The target is a helix-turn-helix domain-containing protein from Burkholderiales.

Target sequence: MGDAEARIQACQSALEAHCVERRLVLSGDLRVSEEDAAKLLGIAHGHLKNMRQEGKGPASYARGMNGCRLSYRLLDLALWIEAGRQDW

Starting nanobody, numbered sequentially along the chain: QVQLVESGGGLVQAGGSLRLSCGASGTDFSPLRMGWYRQASGKQRELVASILILGITDYADSVKGRFTISRDNAKNTVYLQMNSLKPEDTAVYYCKALFIEEFGMENYWGQGTQVTVSS

This is the structural model for those sequences.
Amino acid sequence: MGDAEARIQACQSALEAHCVERRLVLSGDLRVSEEDAAKLLGIAHGHLKNMRQEGKGPASYARGMNGCRLSYRLLDLALWIEAGRQDW
Amino acid sequence: QVQLVESGGGLVQAGGSLRLSCGASGTDFSPLRMGWYRQASGKQRELVASILILGITDYADSVKGRFTISRDNAKNTVYLQMNSLKPEDTAVYYCKALFIEEFGMENYWGQGTQVTVSS
């Protein structure tokens, strides 16, 4: 497993652990609502929504959960977080 | 505007310890990633340690086992506990933080704090 792949897996595992710790609703295929994705990223829900509407931020999944029309895969959150590492 | 302010540097004897702090102001959001770089005289700035908002850490090989990075998201503050200090750790230590801005990510740097380790 390459260094980047290992970092992404570590990040995804950390996101999953935080979902469990904070008792966030997590689908069987590891997706969270937009509100919960924003919590994991440390930003306001509206901030994440605005980024998505502008074609920025993590990839979203058009399959809804927990009463929401869309969701975020923890893998896609991890990928987006680690893409920012290119400046480190 | 985001500003990073370092503290905790100084002069210490080899084998001693120091704790650096860096606080972020000018924003209500927690930085996605925070970390420390250092630059010794005549050398390139190098990553020392970083910590993600989720707690994942990364360390330079030269400091593993001696330095510990931690963060307090409620205070937007990162800490670097430096133990078993060596003269080669002498450098200006810079705080760096990555924030999620309105439509992208932005890095910010502190002004640096001097750490001097005497033998």

All structures and outcomes described here come from computation, and none has been measured in an experiment.

The first candidate carries p.Ser30Lys in the binder's CDR1 and ranks far worse than the parent sequence, which at this stage is the starting nanobody. Ser30 only grazes Gly42, in a target loop. With lysine there, the model cannot place the binder reliably, and the faint original contact does not explain so large a drop.

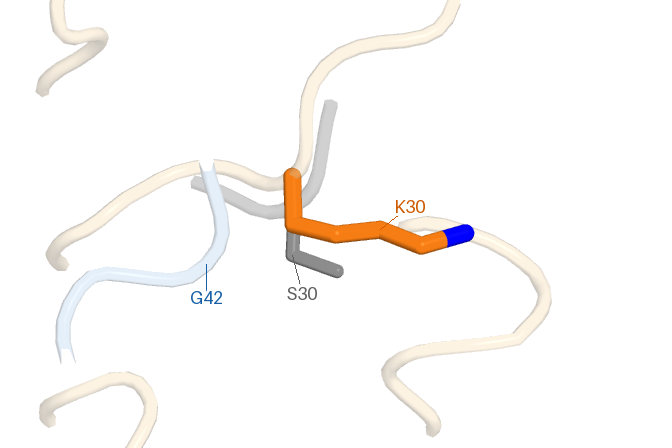
The p.Ser30Lys site beside target Gly42, with the old side chain in gray, the new one in orange and target residues in blue. Throughout, dashed lines are the polar contacts of just the one model drawn; only those that persist from model to model count as bonds in the text.

Pairing p.Ser30Lys with p.Phe103Tyr in CDR3 also ranks far lower than the parent sequence. Phe103 rests against target Glu54, and tyrosine adds a hydroxyl to that ring. No dependable complex emerges. Because the lysine alone has the same result, this says little about tyrosine itself.

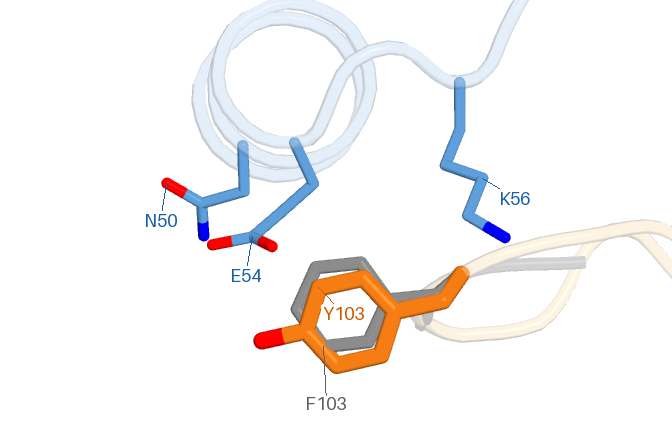
The p.Phe103Tyr replacement with target Asn50, Glu54 and Lys56.

The CDR3 replacement p.Ile100Val is expected to hurt considerably. Ile100 sits against a hydrophobic cluster formed by target Ile43, Met51 and Trp80. Valine keeps the branching but is one carbon shorter, and the binding mode becomes uncertain. The likely lesson is that the cluster needs the full reach of isoleucine.

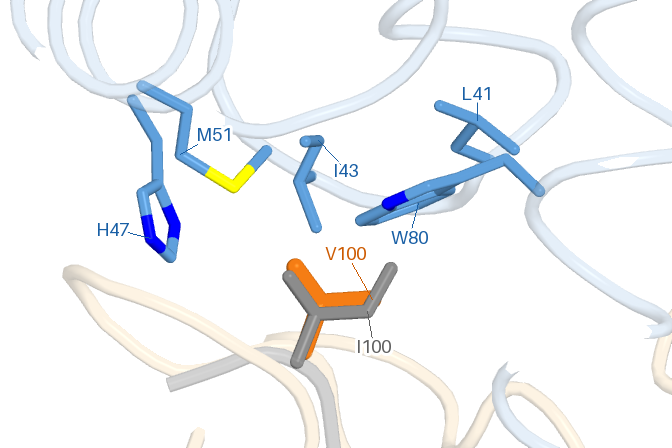
The p.Ile100Val replacement among target Leu41, Ile43, His47, Met51 and Trp80.

A candidate combining p.Leu54Arg in CDR2 with p.Ile100Val ranks far worse, too. The binder's Leu54 lies on Ala14, Leu15 and His18 of a target helix, a largely nonpolar surface that seems a poor home for a charge. The candidate has no settled orientation on the target, but the valine is enough to cause that, so the cost of arginine is unknown.

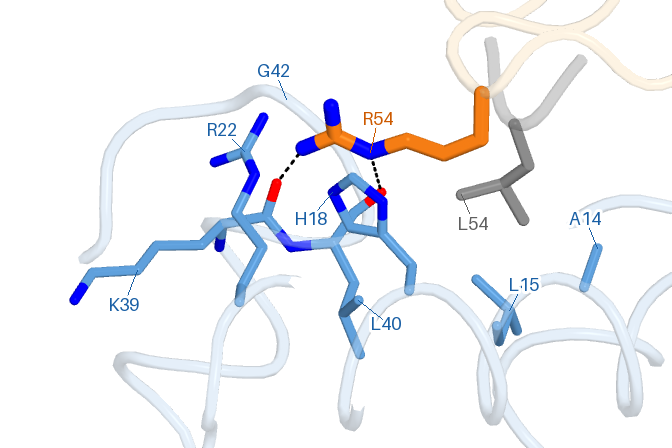
The p.Leu54Arg replacement with nearby target residues, including Ala14, Leu15 and His18.

With p.Met34Val in CDR1 and p.Leu52Trp in CDR2, the nanobody is expected to be a much weaker binder. Met34 has only marginal contact with target Trp88, while Leu52 packs against target Ile81. The model finds no convincing arrangement for the new candidate. Tryptophan may crowd the interface, or valine may disturb the support beneath CDR1; the two effects cannot be separated.

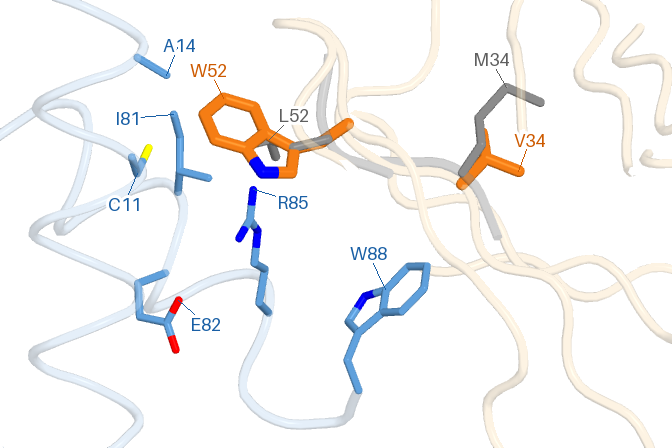
The p.Leu52Trp and p.Met34Val replacements with surrounding target residues, including Ile81, Arg85 and Trp88.

On its own, p.Leu54Ile ranks far better, and this candidate becomes the parent sequence. Isoleucine keeps leucine's contacts with target Ala14, Leu15 and His18, reaches Cys11 as well, and forms a backbone hydrogen bond with His18. Branching closer to the backbone may fit this helix face more snugly without sacrificing hydrophobicity.

The rest of the interface also shifts. Binder Ser30 gains a backbone-to-backbone hydrogen bond with target Gly42, and binder Leu98 and Met105 settle against target Asp87. Meanwhile, binder Arg33 loses its salt bridge to target Glu82, and the hydrogen bonds from binder Lys96 to the Asp87 backbone and from binder Asn107 to Trp88 disappear. The gain may therefore reflect a better overall seating as well as local fit.

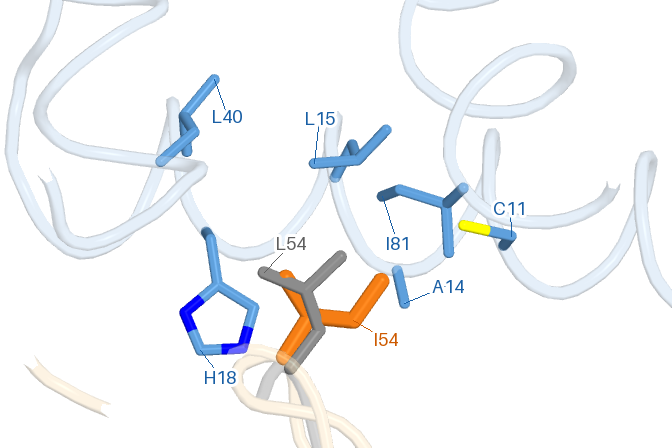
The p.Leu54Ile replacement with target Cys11, Ala14, Leu15, His18, Leu40 and Ile81.

Introducing p.Phe29Val in CDR1 together with p.Ile54Thr puts the candidate far lower in rank than the new parent sequence. Phe29 covers target loop residues Ile43 and Ala44, and Ile54 holds the helix face around Ala14. Both side chains shrink, and the complex is no longer confidently modelled. Threonine plausibly gives up useful nonpolar contact, although neither replacement is tested alone.

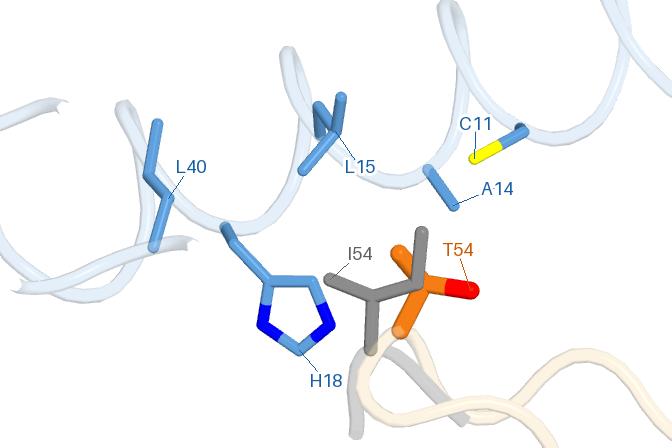
The p.Ile54Thr replacement facing target Cys11, Ala14, Leu15, His18 and Leu40.

In CDR2, p.Ser50Arg is expected to hurt badly. The small Ser50 lies against Trp88, the residue at the end of the target chain, and with arginine no reliable placement is found. A long cationic side chain may simply lack room here, and it would add positive charge near target Arg85.

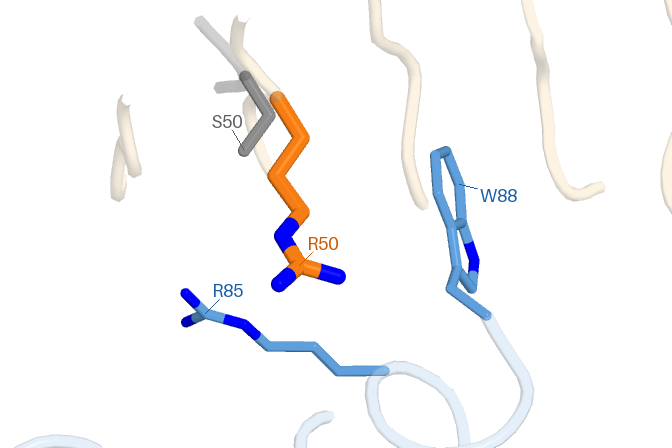
The p.Ser50Arg replacement near target Arg85 and Trp88.

The candidate with p.Phe29Asn ranks higher and takes over as the parent sequence. Asparagine still touches target Ile43 but no longer reaches Ala44, so an aromatic ring is apparently unnecessary at this loop. In CDR3, Lys96 recovers its hydrogen bond to the target's Asp87 backbone, Asn107 switches its hydrogen bond from that backbone to Trp88, and Leu98 packs on target Gly84. Leu98 and Met105 both leave Asp87. Since local contact shrinks, the benefit may come from this resettling around the target's tail.

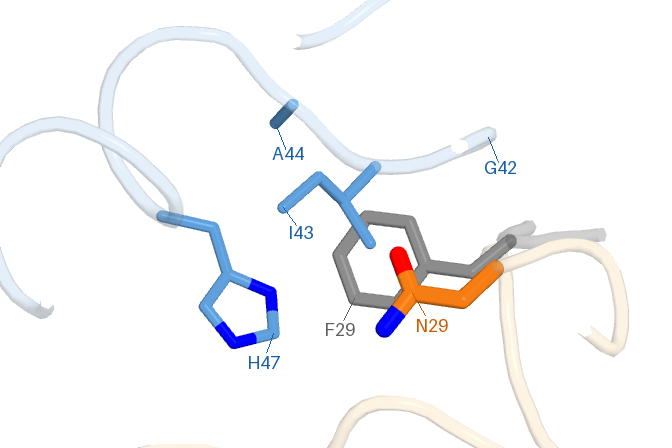
The p.Phe29Asn replacement beside target Gly42, Ile43, Ala44 and His47.

A much lower rank follows from p.Met105Leu in CDR3. Met105 lies across Trp80 and Gly84 on a target helix, where glycine's lack of a side chain allows a close approach. Leucine is also hydrophobic, yet leaves the model unsure how the proteins meet. Shape is the probable issue, as a flexible, unbranched chain can lie flat where a forked one may not.

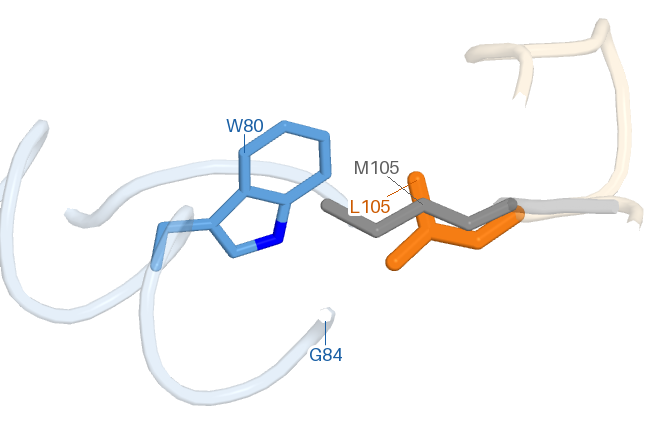
The p.Met105Leu replacement against target Trp80 and Gly84.

The CDR2 replacement p.Asp58Asn gives a candidate that is expected to be a weaker binder. Asp58 forms a salt bridge with target Arg85, whereas asparagine scarcely meets that residue. The two side chains are almost the same size, which points to the negative charge as the useful feature.

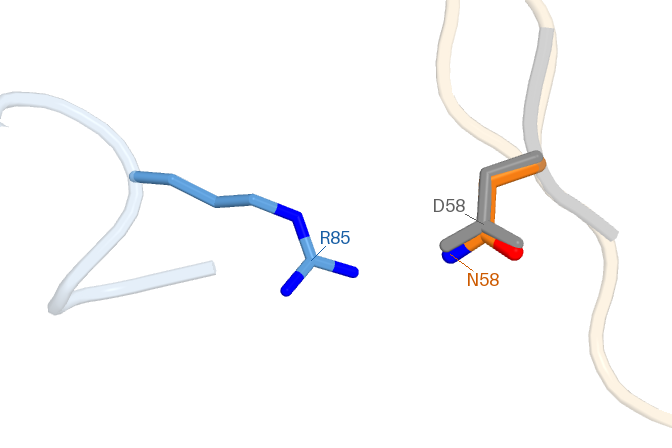
The p.Asp58Asn replacement opposite target Arg85.

Applied to the current parent sequence, p.Ser30Lys leaves the rank essentially unchanged and is not kept. Lys30 preserves serine's backbone hydrogen bond with target Gly42 and adds some packing there, to no evident benefit. A bond between backbones can survive a change of side chain. The contrast with the first candidate suggests that tolerance for lysine depends on the surrounding design, which now includes Ile54 and Asn29.

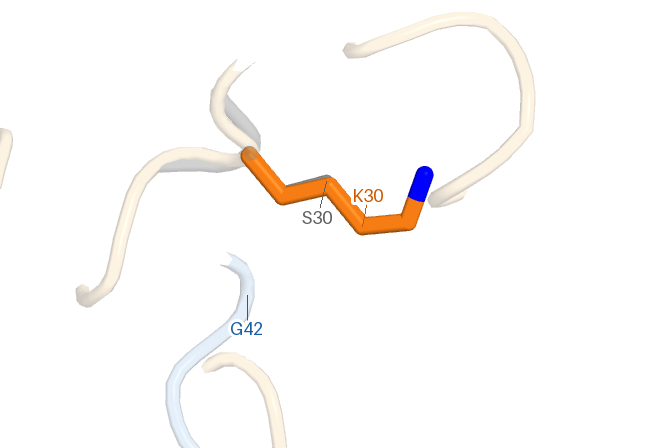
The p.Ser30Lys replacement next to target Gly42.

Together, p.Ser30Lys and p.Pro31Ala rank better, and both pass into the parent sequence. Lys30 again hydrogen-bonds through its backbone to target Gly42 and packs against it, while neither proline nor alanine at binder position 31 keeps a steady contact with the target. Farther away, binder Phe103 picks up target Lys56. Since lysine alone makes little difference, the improvement appears to come from alanine, at least alongside Lys30. Removing proline's ring may let CDR1 relax, though the contacts do not establish this.

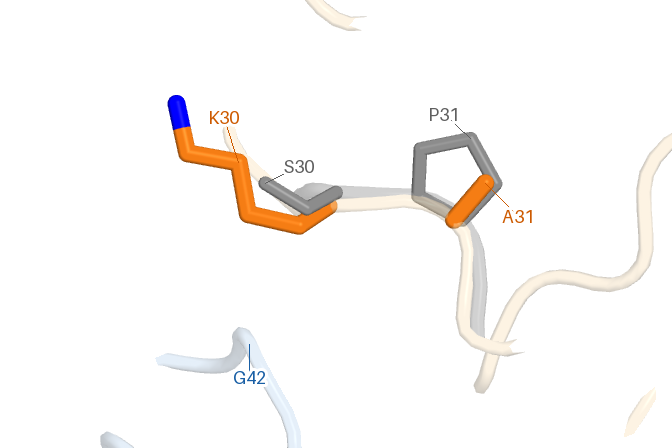
The p.Ser30Lys and p.Pro31Ala replacements near target Gly42.

With p.Ile100Asn, the candidate ranks far worse than the parent sequence. A polar amide takes the place of the hydrocarbon that meets target Ile43, Met51 and Trp80, and no trustworthy complex results. Taken with the valine result, this suggests that the site requires both nonpolar character and sufficient length.

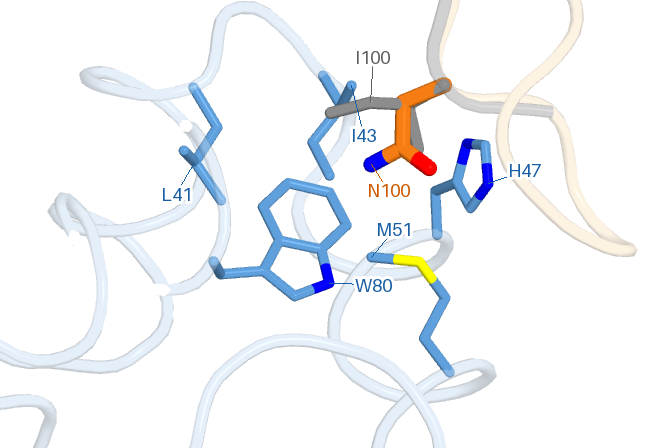
The p.Ile100Asn replacement among target Leu41, Ile43, His47, Met51 and Trp80.

The replacement p.Met105Arg is expected to hurt. Arginine keeps methionine's packing on target Trp80 and Gly84 and adds a hydrogen bond to the Trp80 backbone, and binder Asn107 gains one to the target's Asp87 backbone. However, binder Lys96 loses its bond to that backbone, Leu98 comes off target Gly84, and Phe103 comes off target Met51. An unbranched chain seems to fit better than leucine does, but the bulky charged tip may unsettle its CDR3 neighbors.

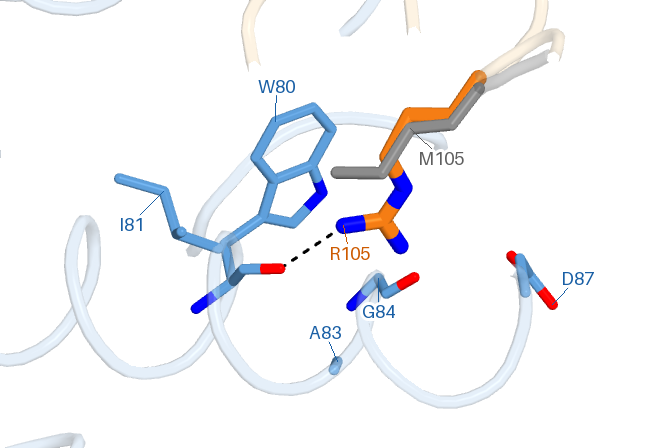
The p.Met105Arg replacement with target Trp80, Ile81, Ala83, Gly84 and Asp87.

A candidate bearing p.Ile53Phe in CDR2 ranks lower than the parent sequence. Ile53 just brushes target Leu40, Leu41 and Gly42, and phenylalanine packs against all of them. Elsewhere, binder Ile56 loses target Ala10 and binder Phe103 loses target Met51. The larger ring may win its local contact by nudging the binder away from other parts of the site.

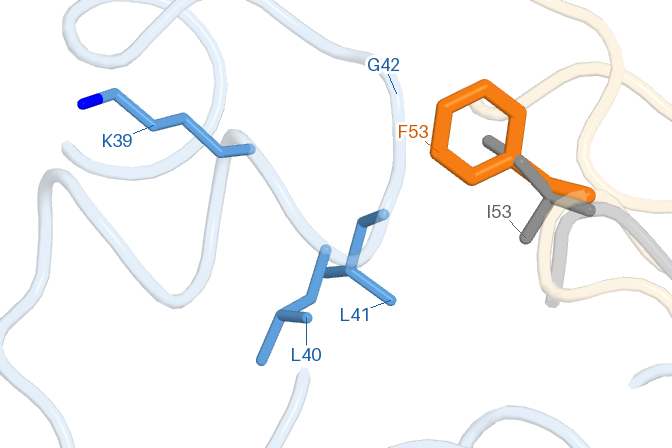
The p.Ile53Phe replacement beside target Lys39, Leu40, Leu41 and Gly42.

Combining p.Asn29Ile with p.Ser50Ile is expected to make a far weaker binder. In the parent sequence, Asn29 touches target Ile43 and Ser50 touches target Trp88; with both isoleucines, the binder's position is unresolved. Crowding at position 50 would agree with the arginine result. However, the earlier candidate with a similarly branched valine at 29 also ranks far lower, so either replacement could be responsible.

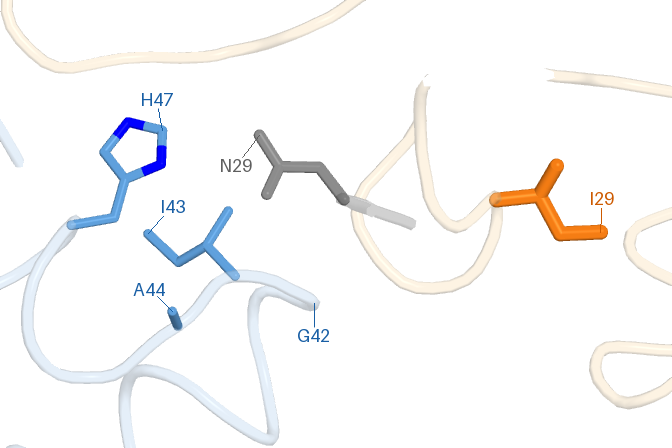
The p.Asn29Ile replacement, laid onto the earlier design's pose, with target Gly42, Ile43, Ala44 and His47.

The best design carries p.Phe29Asn, p.Ser30Lys, p.Pro31Ala and p.Leu54Ile. It ranks far higher than the starting nanobody, and its interface is predicted with confidence.

Final sequence: QVQLVESGGGLVQAGGSLRLSCGASGTDNKALRMGWYRQASGKQRELVASILIIGITDYADSVKGRFTISRDNAKNTVYLQMNSLKPEDTAVYYCKALFIEEFGMENYWGQGTQVTVSS

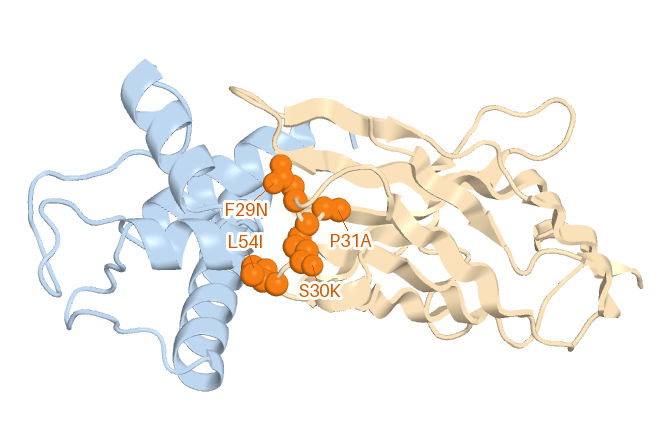
The whole final complex, with the target in pale blue, the binder in pale orange and the side chains that differ from the start as orange spheres.

For this target, the predictions favor closely fitted nonpolar side chains at the main packing sites. Binder position 100 does best with isoleucine against target Ile43, Met51 and Trp80, and position 105 with methionine across Trp80 and Gly84. Isoleucine at 54 provides the one large improvement and, with Ile56, covers the target helix from Ala10 to Leu15. Among polar features, the predictions favor a negative charge at binder position 58 opposite target Arg85 and a small residue at 50 beside target Trp88. In CDR1 they favor asparagine at 29 and alanine at 31 alongside Lys30, whose backbone bonds to target Gly42.

Other modelled contacts are worth preserving, though they are not tested individually. Binder Arg33, Tyr37, Lys96, Leu98 and Asn107 surround target Trp88, with Arg33 also lying close to the like-charged Arg85. Binder Leu32 and Leu52 pack on target Ile81, the backbones of Glu101 and Glu102 hydrogen-bond to target His47, and Phe103 spans target Met51, Glu54 and Lys56.

The predictions argue against a shorter or polar side chain at binder position 100, leucine or arginine at 105, loss of the charge at 58, arginine at 50 and phenylalanine at 53. They favor the fit of the whole interface over added local contact, which at positions 53 and 105 comes with losses elsewhere and a lower rank.